# Shaping a minibinder for a DUF488 domain-containing protein

The target is a DUF488 domain-containing protein from Nitrososphaeria.

Target sequence: MTIYTDSLTNLSRYKSDYYRIAVSATLPFELQHKMDAWFYDLSPSKSLTDKFERDELDINEYTDLYQKEMSATPAISNIKWIKDYSRRNDVVLLCYEPENMNKCHRHILKQLIENS

Starting minibinder: NSESDAGESPEAKAARRARFAAHQVEQRGPNTPPAVKALAAERLVRLFAKPRGEREDLKRQIRELLKDDPDLVDGLDRMIEAAEEEEAEEEAAQ

Structure prediction before any mutation:
């Protein structure tokens, strides 16, 4: 089966045949009850996000540091869980950035899961 | 038949909401023992299976079980309120 990535603003595109996982640091309560899971430990730390938003890191440095954050518990355990679940189920990883943002962690996370 | 979420059965919605809430209890309840978390998760399953107006006793039990994690309690209360607002809107649209 397939791991998809999208913006939380497009949640209505995904129905109960998708396992809808929020990977944002925050999630409005009105979206929480529409989700299958929220794994906030798969979002980048505030420190990493702040550095990237201040242009203190390029995309390669950001990607490397995010991958290091995801190599620790509990993130690594959640990645393995999603990998195993996605073998038989369609999964969508959702966060706030627009669907065309190549810099969003959800795209890096998708690749980490697929390569794990 | 994988129809829209508007066609999702009440039982499926209840199960999804309970599953989400149980994940939150596990992740965010650092001061609540695992056995107590299991009791809270069981009550969350029963809560979402009940009609909207019949949930107050279970809400009170869940709050008492999770009282050592007040941010978790607040988050669960707000998520349940949001679900109940959607239920009320769906009922009014019938």
């Amino acid at each position: 089966m397939t791991i998809y990535t999208d913006s939380l603003t497009n949640l209505s595109r995904y129905k109960s045949d998708y396992y809808r996982i929020a990977v944002s640091a925050t999630l409005p309560f009105e979206l929480q009850h529409k989700m299958d899971a929220w794994f906030y430990d798969l979002s980048p730390s505030k420190s990493l996000t702040d550095k990237f938003e201040r242009d203190e890191l390029d995309i390669n440095e950001y990607t490397d540091l995010y991958q290091k954050e995801m190599s620790a518990t509990p993130a690594i355990s959640n990645i393995k869980w999603i990998k195993d679940y996605s073998r038989r189920n369609d999964v969508v990883l959702l966060c706030y950035e627009p669907e065309n943002m190549n810099k969003c962690h959800r795209h890096i996370l998708k690749q980490l899961i697929e390569n794990s | 038949n994988s129809e829209s979420d508007a066609g999702e059965s009440p039982e499926a919605k209840a199960a999804r909401r309970a599953r989400f809430a149980a994940h939150q209890v596990e992740q965010r309840g650092p001061n609540t023992p695992p056995a107590v978390k299991a009791l809270a998760a069981e009550r969350l399953v029963r809560l979402f299976a009940k009609p909207r107006g019949e949930r107050e006793d279970l809400k009170r039990q869940i709050r008492e079980l999770l009282k050592d994690d007040p941010d978790l309690v607040d988050g669960l209360d707000r998520m349940i309120e949001a679900a109940e607002e959607e239920e009320a809107e769906e009922e009014a649209a019938q």

Structures and binding changes alike are computed, not measured, with each outcome reflecting how a prediction model rates the variant's interface.

## Where helices 1 and 4 meet the target

Is there any binding benefit from combining R19Q, R28H and E86K?

Prediction: None. The combination is a serious liability. In the starting binder, Arg19 and Glu86 form salt bridges with the target's Asp36 and Lys34, while Arg28 lies against its Trp38 and Tyr40. Glutamine removes one charge, and lysine puts a positive charge beside target Lys34. Either could explain why the model cannot place this variant reliably, but the three effects cannot be separated.

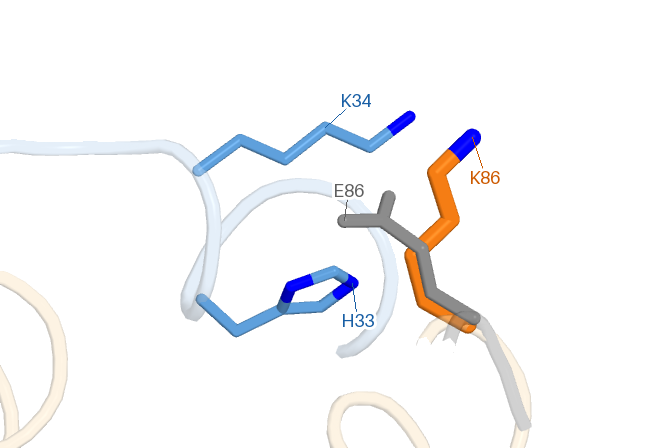
E86K near target His33 and Lys34, overlaid on the earlier design's pose, with the old side chain gray, the new one orange and target residues blue. Only one of the repeated predictions is pictured each time, with dashes for its possible hydrogen bonds; the discussion ignores those that don't recur across predictions.

Which direction does binding move with S4E, R28Q and R78E?

Prediction: Downward. Binder Ser4 has no steady partner, but Arg28 rests on the target's Trp38 and Tyr40, and Arg78 on its Phe29. Replacing both arginines may cost contact with these rings, and the binder also becomes considerably more negative. The variant's pose is too uncertain to tell which matters.

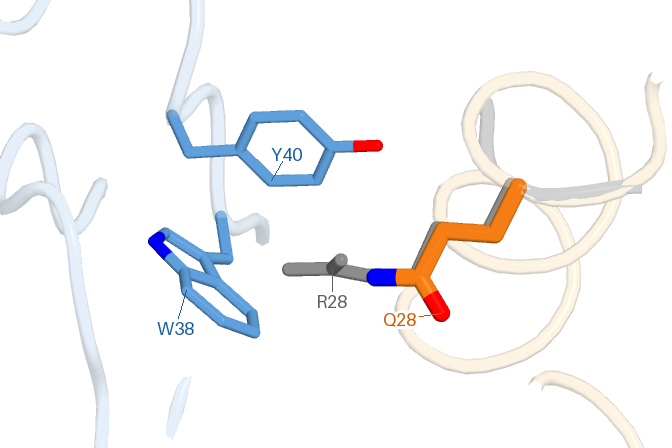
R28Q with the target's Trp38 and Tyr40.

Should A83I be considered a downgrade from the starting design?

Prediction: Yes, a steep one. Ala83, on binder helix 4, sits against the target's His33. With isoleucine there, no dependable pose emerges. A likely reading is that alanine's methyl group fits a tight space where a larger, branched side chain does not.

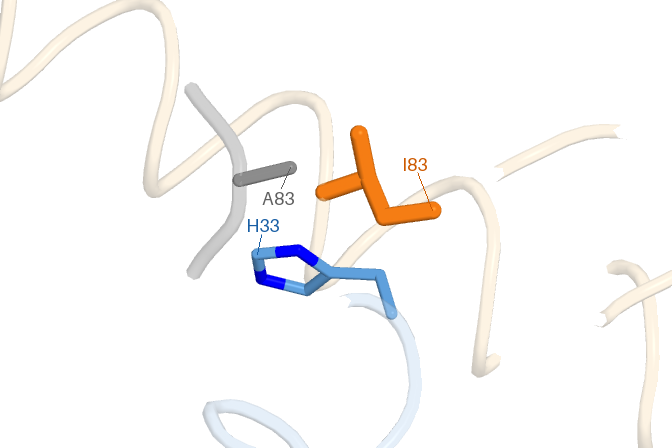
A83I beside the target's His33.

Does binding gain anything from E3R, R17Y and A82N?

Prediction: No, it suffers badly. Binder Arg17 hydrogen-bonds to the target's His33 and leans against it. The other two positions make only glancing contact, Glu3 with target Lys15 and Ala82 with target Phe29, Glu30 and His33. That makes R17Y a natural suspect, though the variant has no settled pose to confirm it.

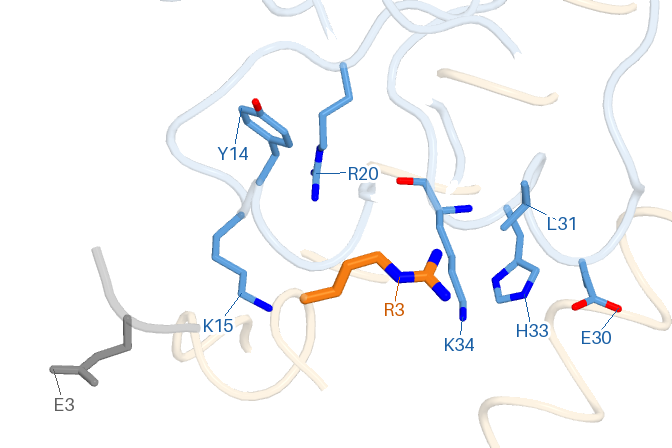
E3R overlaid on the earlier design's pose, with target residues including Lys15, Arg20 and Lys34.

Which way does M79Y move binding?

Prediction: Nowhere; it stays about flat. Tyrosine covers the same target residues as binder Met79, namely Gln32 and His33, so this position appears to accept a ring. Elsewhere, binder Arg17 loses its contacts with His33, and binder Arg16 no longer rests on target Lys34. The starting design remains the best design so far.

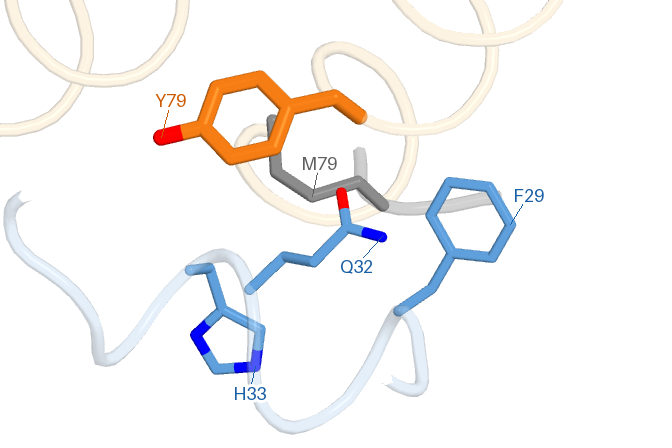
M79Y with the target's Phe29, Gln32 and His33.

## The target's stretch from Gln32 to Tyr40

Is the R28N variant a step down from the best design so far?

Prediction: No, a large upgrade. Arg28, on binder helix 1, lies across the target's Trp38 and Tyr40. The shorter asparagine gives up Trp38 but stays against Tyr40 and adds a hydrogen bond to it. Meanwhile, binder Gln27 loses a backbone hydrogen bond to that tyrosine, and binder Arg19 comes near the like charge of target Arg20. A compact, well-placed amide seems to outweigh those costs. R28N is carried forward.

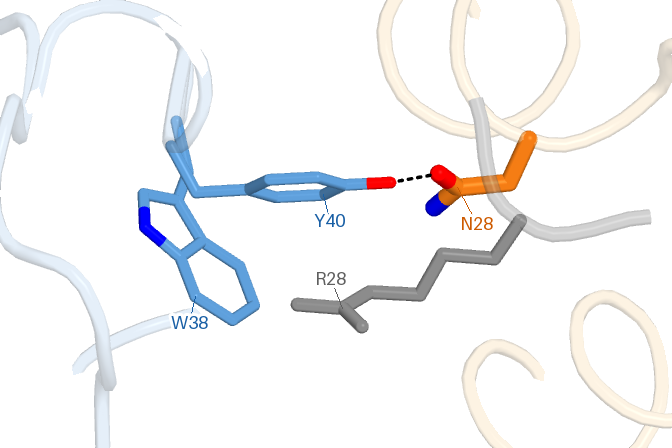
R28N with the target's Trp38 and Tyr40.

Is there any benefit from adding R16A?

Prediction: None, and the harm is large. Binder Arg16 runs along the target's Lys34, Met35 and Asp36 and hydrogen-bonds to the backbone of its His33. It also sits near target Arg20, a possible repulsion. Alanine removes that charge but has little reach, and the binder's placement becomes unreliable. The long side chain's contacts are probably worth more than the repulsion costs.

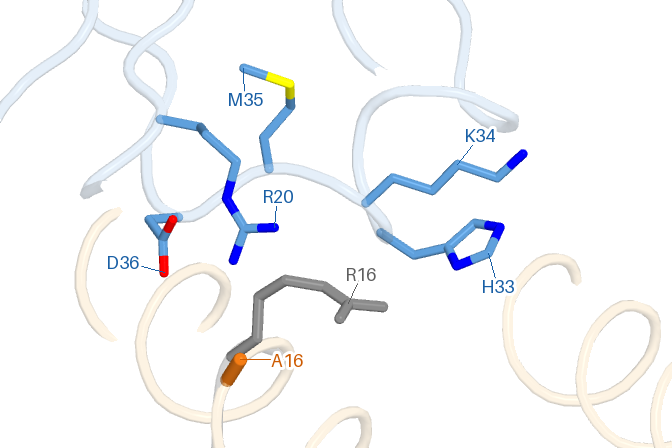
R16A overlaid on the earlier design's pose, with target Arg20 and His33 through Asp36.

Where does binding go with F20L, M79Y and E86H?

Prediction: Sharply downward. Binder Phe20 nestles among the target's Gln32, Met35, Asp36, Ala37 and Trp38, and its backbone hydrogen-bonds to that of Asp36. Leucine may fill this site less well, while histidine at 86 would probably forfeit the salt bridge to target Lys34. M79Y alone is roughly neutral in the starting design, which points toward the other two, but there is no trustworthy pose to check.

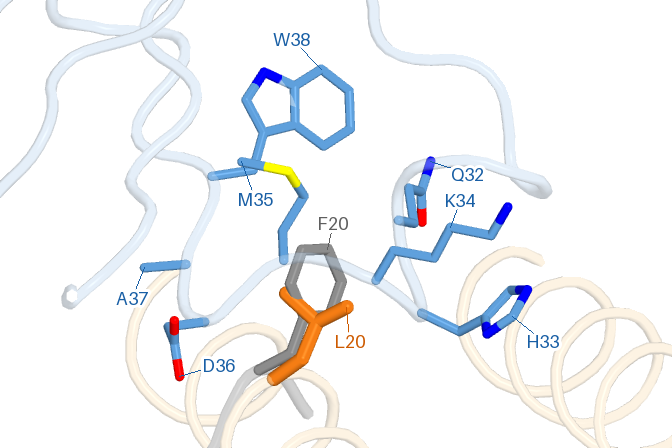
F20L overlaid on the earlier design's pose, with target Gln32 through Trp38.

Do R17N, R19V and R78F amount to a downgrade?

Prediction: Yes, a major one. Three binder arginines go at once: Arg17 bonds to target His33, Arg19 pairs with target Asp36 and touches Tyr19 on the target, and Arg78 rests on target Phe29. Valine cannot form a salt bridge, and asparagine may fall short of the histidine. The model finds no convincing arrangement, and no single substitution can be blamed.

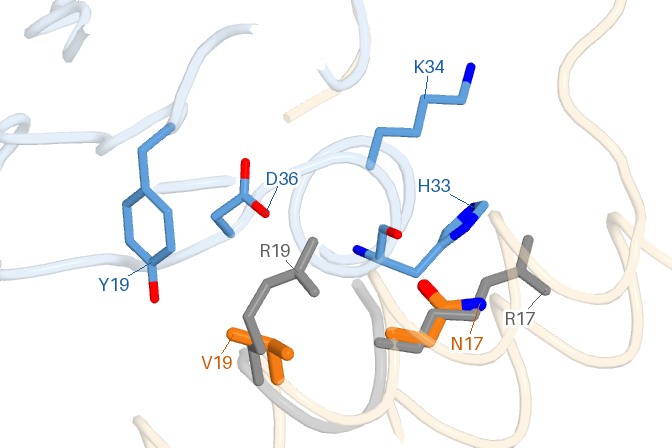
R19V and R17N overlaid on the earlier design's pose, with target Tyr19, His33, Lys34 and Asp36.

## Around the binder's Ala83 and His23

Does A83L bring any binding benefit?

Prediction: None. It is a heavy liability. Binder Ala83 still lies against the target's His33, and leucine, like isoleucine, leaves the complex poorly defined. The two side chains branch at different points yet fare alike, suggesting that size is the problem.

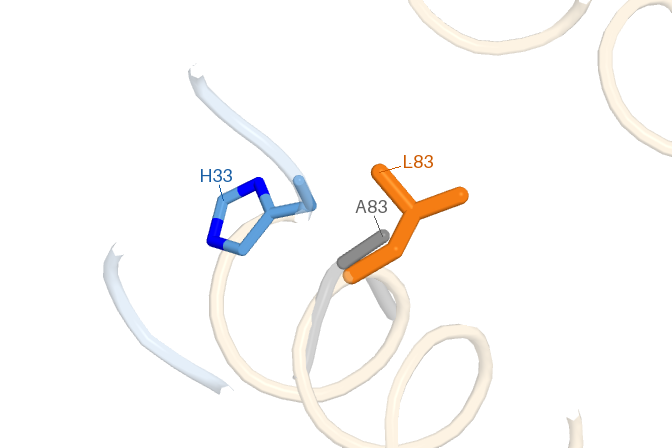
A83L overlaid on the earlier design's pose, beside target His33.

Which direction does binding take with A6E, H23N and A83V?

Prediction: Far downward. Binder Ala6 only grazes the target's Lys15, but His23 hydrogen-bonds to the target's Tyr19 and touches its Ala37, Phe39 and Trp81. Asparagine takes away that ring, while valine adds bulk at the apparently cramped position 83. Either change could account for the lack of a stable predicted pose.

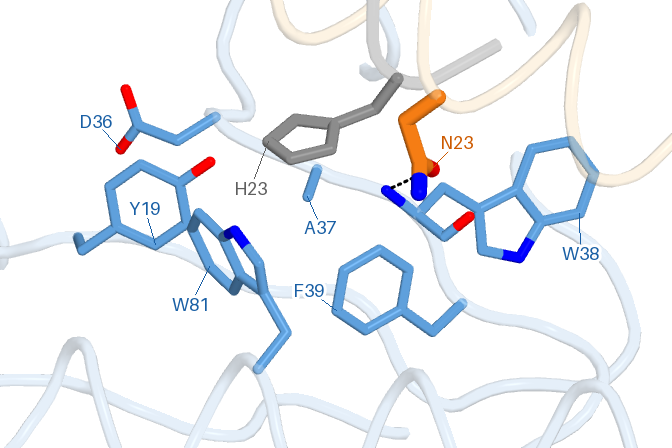
H23N with target residues including Tyr19, Ala37, Phe39 and Trp81.

Should the variant with F20L, G75S and A83H count as a downgrade?

Prediction: Yes, a severe one. The binder again loses the Phe20 ring beside the target's Met35 to Trp38 stretch and gains a larger residue facing target His33. Binder Gly75 only brushes target Phe29. The new contacts cannot be read with confidence, and because position 83 changes too, the cost of F20L itself remains unknown.

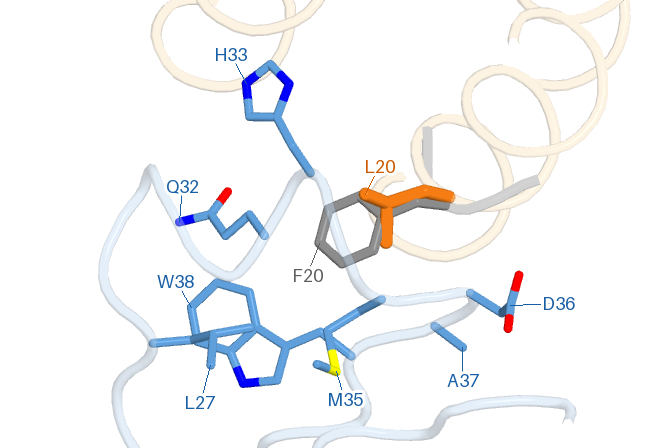
F20L with target residues including Leu27, Gln32, Met35 and Trp38.

Is anything gained from H23N on its own?

Prediction: No, it is a major liability. This isolates one substitution from the earlier trio, and it is enough to leave the binder without a clear pose. Asparagine can form hydrogen bonds, but it probably cannot both reach the target's Tyr19 and cover its Ala37, Phe39 and Trp81 as histidine's flat ring does.

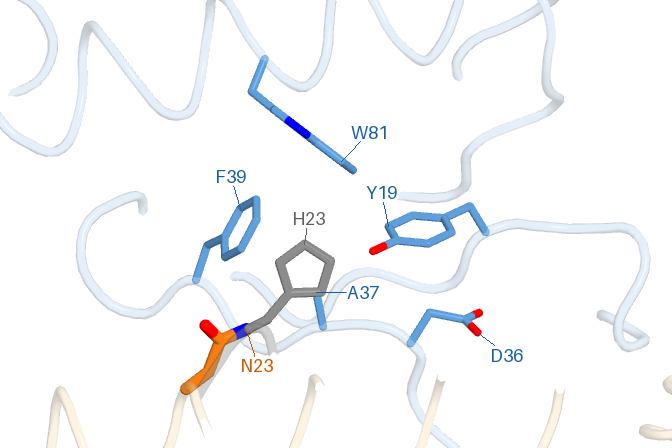
H23N with the target's Tyr19, Asp36, Ala37, Phe39 and Trp81.

## The binder's N-terminal loop and interface helices

Which way does binding move with E8M?

Prediction: Strongly upward. In the best design so far, loop residue Glu8 has no steady target contact, whereas Met8 settles against the target's Ser16. More of the loop engages too: binder Asn1 gains a backbone hydrogen bond to target Lys34, and binder Ser4 gains one to target Lys15 while touching Leu11.

On helix 1, Arg16 loses its bond to the backbone of target His33, and Arg19 is no longer close to target Arg20. Swapping a charge for a flexible, nonpolar side chain may help the whole loop lie along the target. E8M is kept alongside R28N.

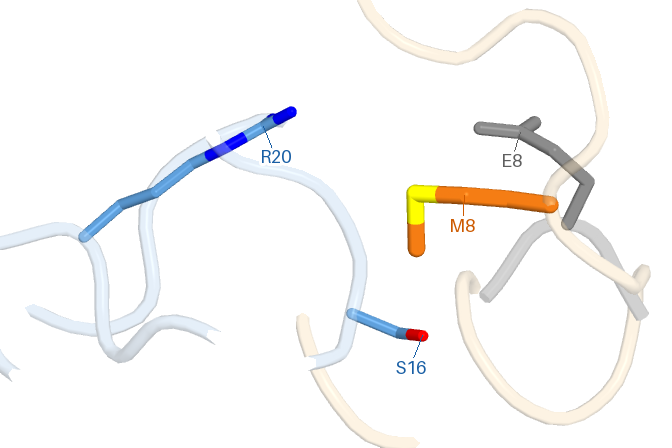
E8M with the target's Ser16 and Arg20.

Is R17L a downgrade from the best design so far?

Prediction: Yes, a large one. Binder Arg17 both lies against and hydrogen-bonds to the target's His33. Leucine is shorter, uncharged and unable to make that bond, and the model loses confidence in the pose. Yet the M79Y variant sheds the same contacts without penalty, so they are not a full explanation. Arginine's charge or polarity may matter in itself.

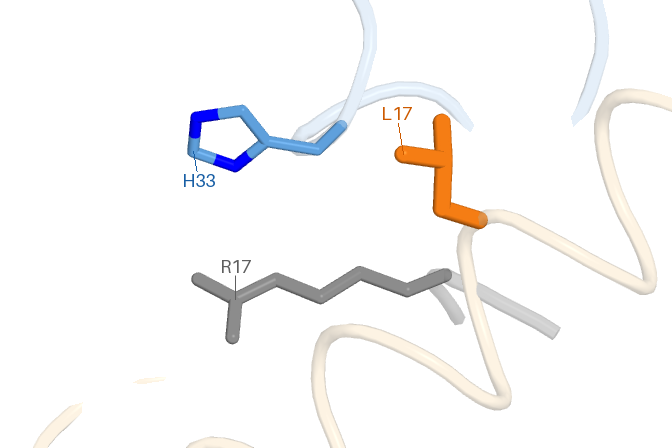
R17L beside the target's His33.

Is there any binding benefit from S4D, Q61E and R78K?

Prediction: Yes, a predicted benefit. Like serine, binder Asp4 touches the target's Leu11 and makes a backbone hydrogen bond to its Arg20. It loses the bond to target Lys15, but the hydrogen bond to target Lys34 becomes a salt bridge with added packing. Binder Lys78 rests on target Phe29 as arginine does, and position 61 has no steady contact either way. The new charge pair is the most plausible cause, though it is not isolated. All three substitutions are carried forward.

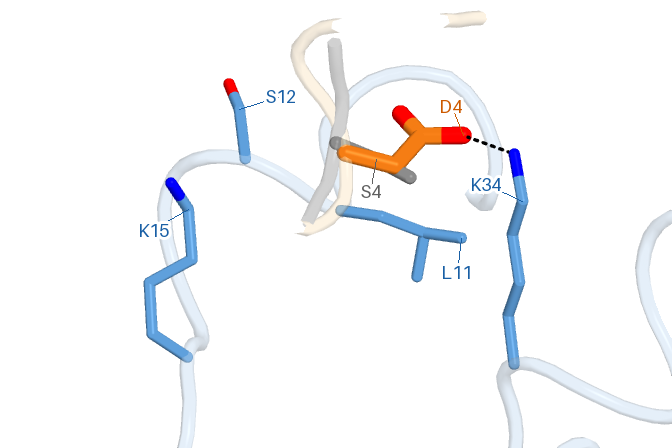
S4D with the target's Leu11, Ser12, Lys15 and Lys34.

Where do R17K, Q24F and A82F take binding?

Prediction: Steeply downward. Lysine keeps the charge of binder Arg17 but may not reproduce its hydrogen bond to target His33. Binder Ala82 now sits against target Phe29, where a phenylalanine could be crowded, and binder Gln24 only skims target Trp38. Without a reliable pose, the cause stays open.

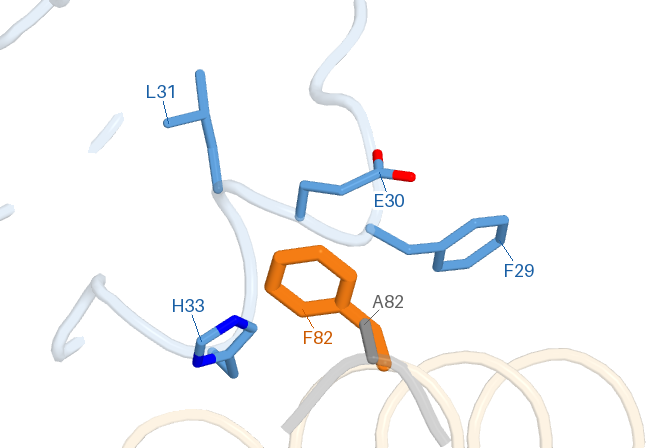
A82F overlaid on the earlier design's pose, with target Phe29, Glu30, Leu31 and His33.

With the loop substitutions in place, should H23N be considered a downgrade?

Prediction: Yes, again a large one. Binder His23 still bonds to the target's Tyr19 and lies against its Ala37, Phe39 and Trp81, and asparagine again leaves the placement uncertain. The added loop contacts apparently cannot make up for losing this ring.

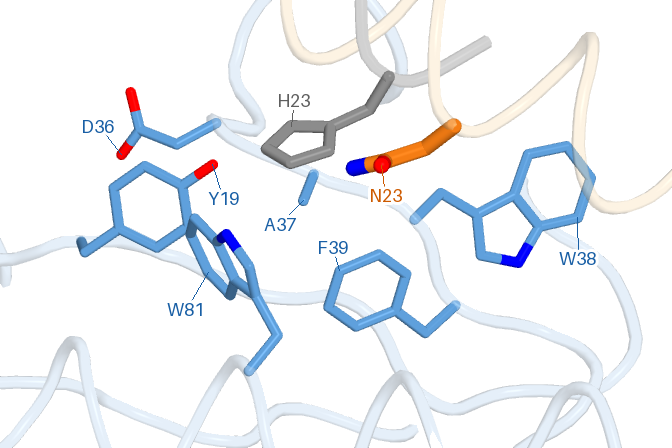
H23N with the target's Tyr19, Asp36 through Phe39, and Trp81.

## What this target wants from a binder

The best design overall carries S4D, E8M, R28N, Q61E and R78K. Its interface is modelled with confidence, and its predicted binding is far better than that of the starting design.

Final sequence: NSEDDAGMSPEAKAARRARFAAHQVEQNGPNTPPAVKALAAERLVRLFAKPRGEREDLKREIRELLKDDPDLVDGLDKMIEAAEEEEAEEEAAQ

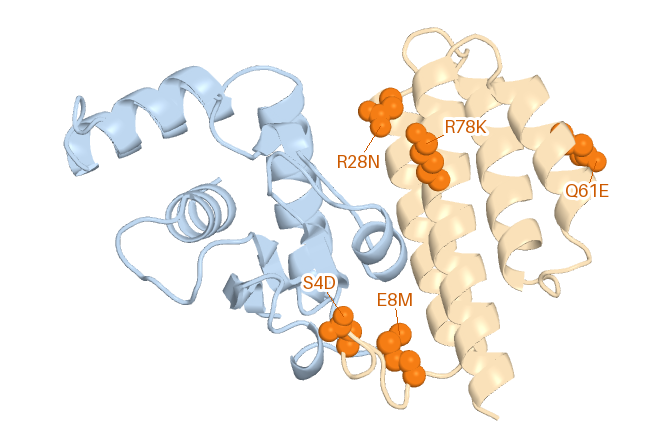
The whole final complex, with the target pale blue, the binder pale orange and side chains that differ from the start as orange spheres.

The predictions favor a binder whose helix 1 follows the target's Gln32 to Tyr40 stretch. Single substitutions support keeping the long, polar Arg16 and Arg17 and the ring of His23, and placing a short amide, Asn28, against target Tyr40. Binder Phe20 and the salt bridge from Arg19 to target Asp36 also look worth keeping, although that evidence comes from contacts and combined substitutions.

In the binder's N-terminal loop, the predictions favor methionine over glutamate at position 8, which in the final model rests on target Lys15. Acidic residues appear to suit the nearby positive charges, with binder Asp4 paired to target Lys34 and binder Asp5 to target Arg20.

On helix 4, they favor a small Ala83 against target His33. Binder Glu86 supplies another salt bridge to target Lys34, while position 79 tolerates methionine or tyrosine, and position 78 appears to accept arginine or lysine. The clearest things to avoid are adding bulk at 83, trimming Arg16 to alanine, replacing Arg17 with leucine and exchanging the His23 ring for asparagine.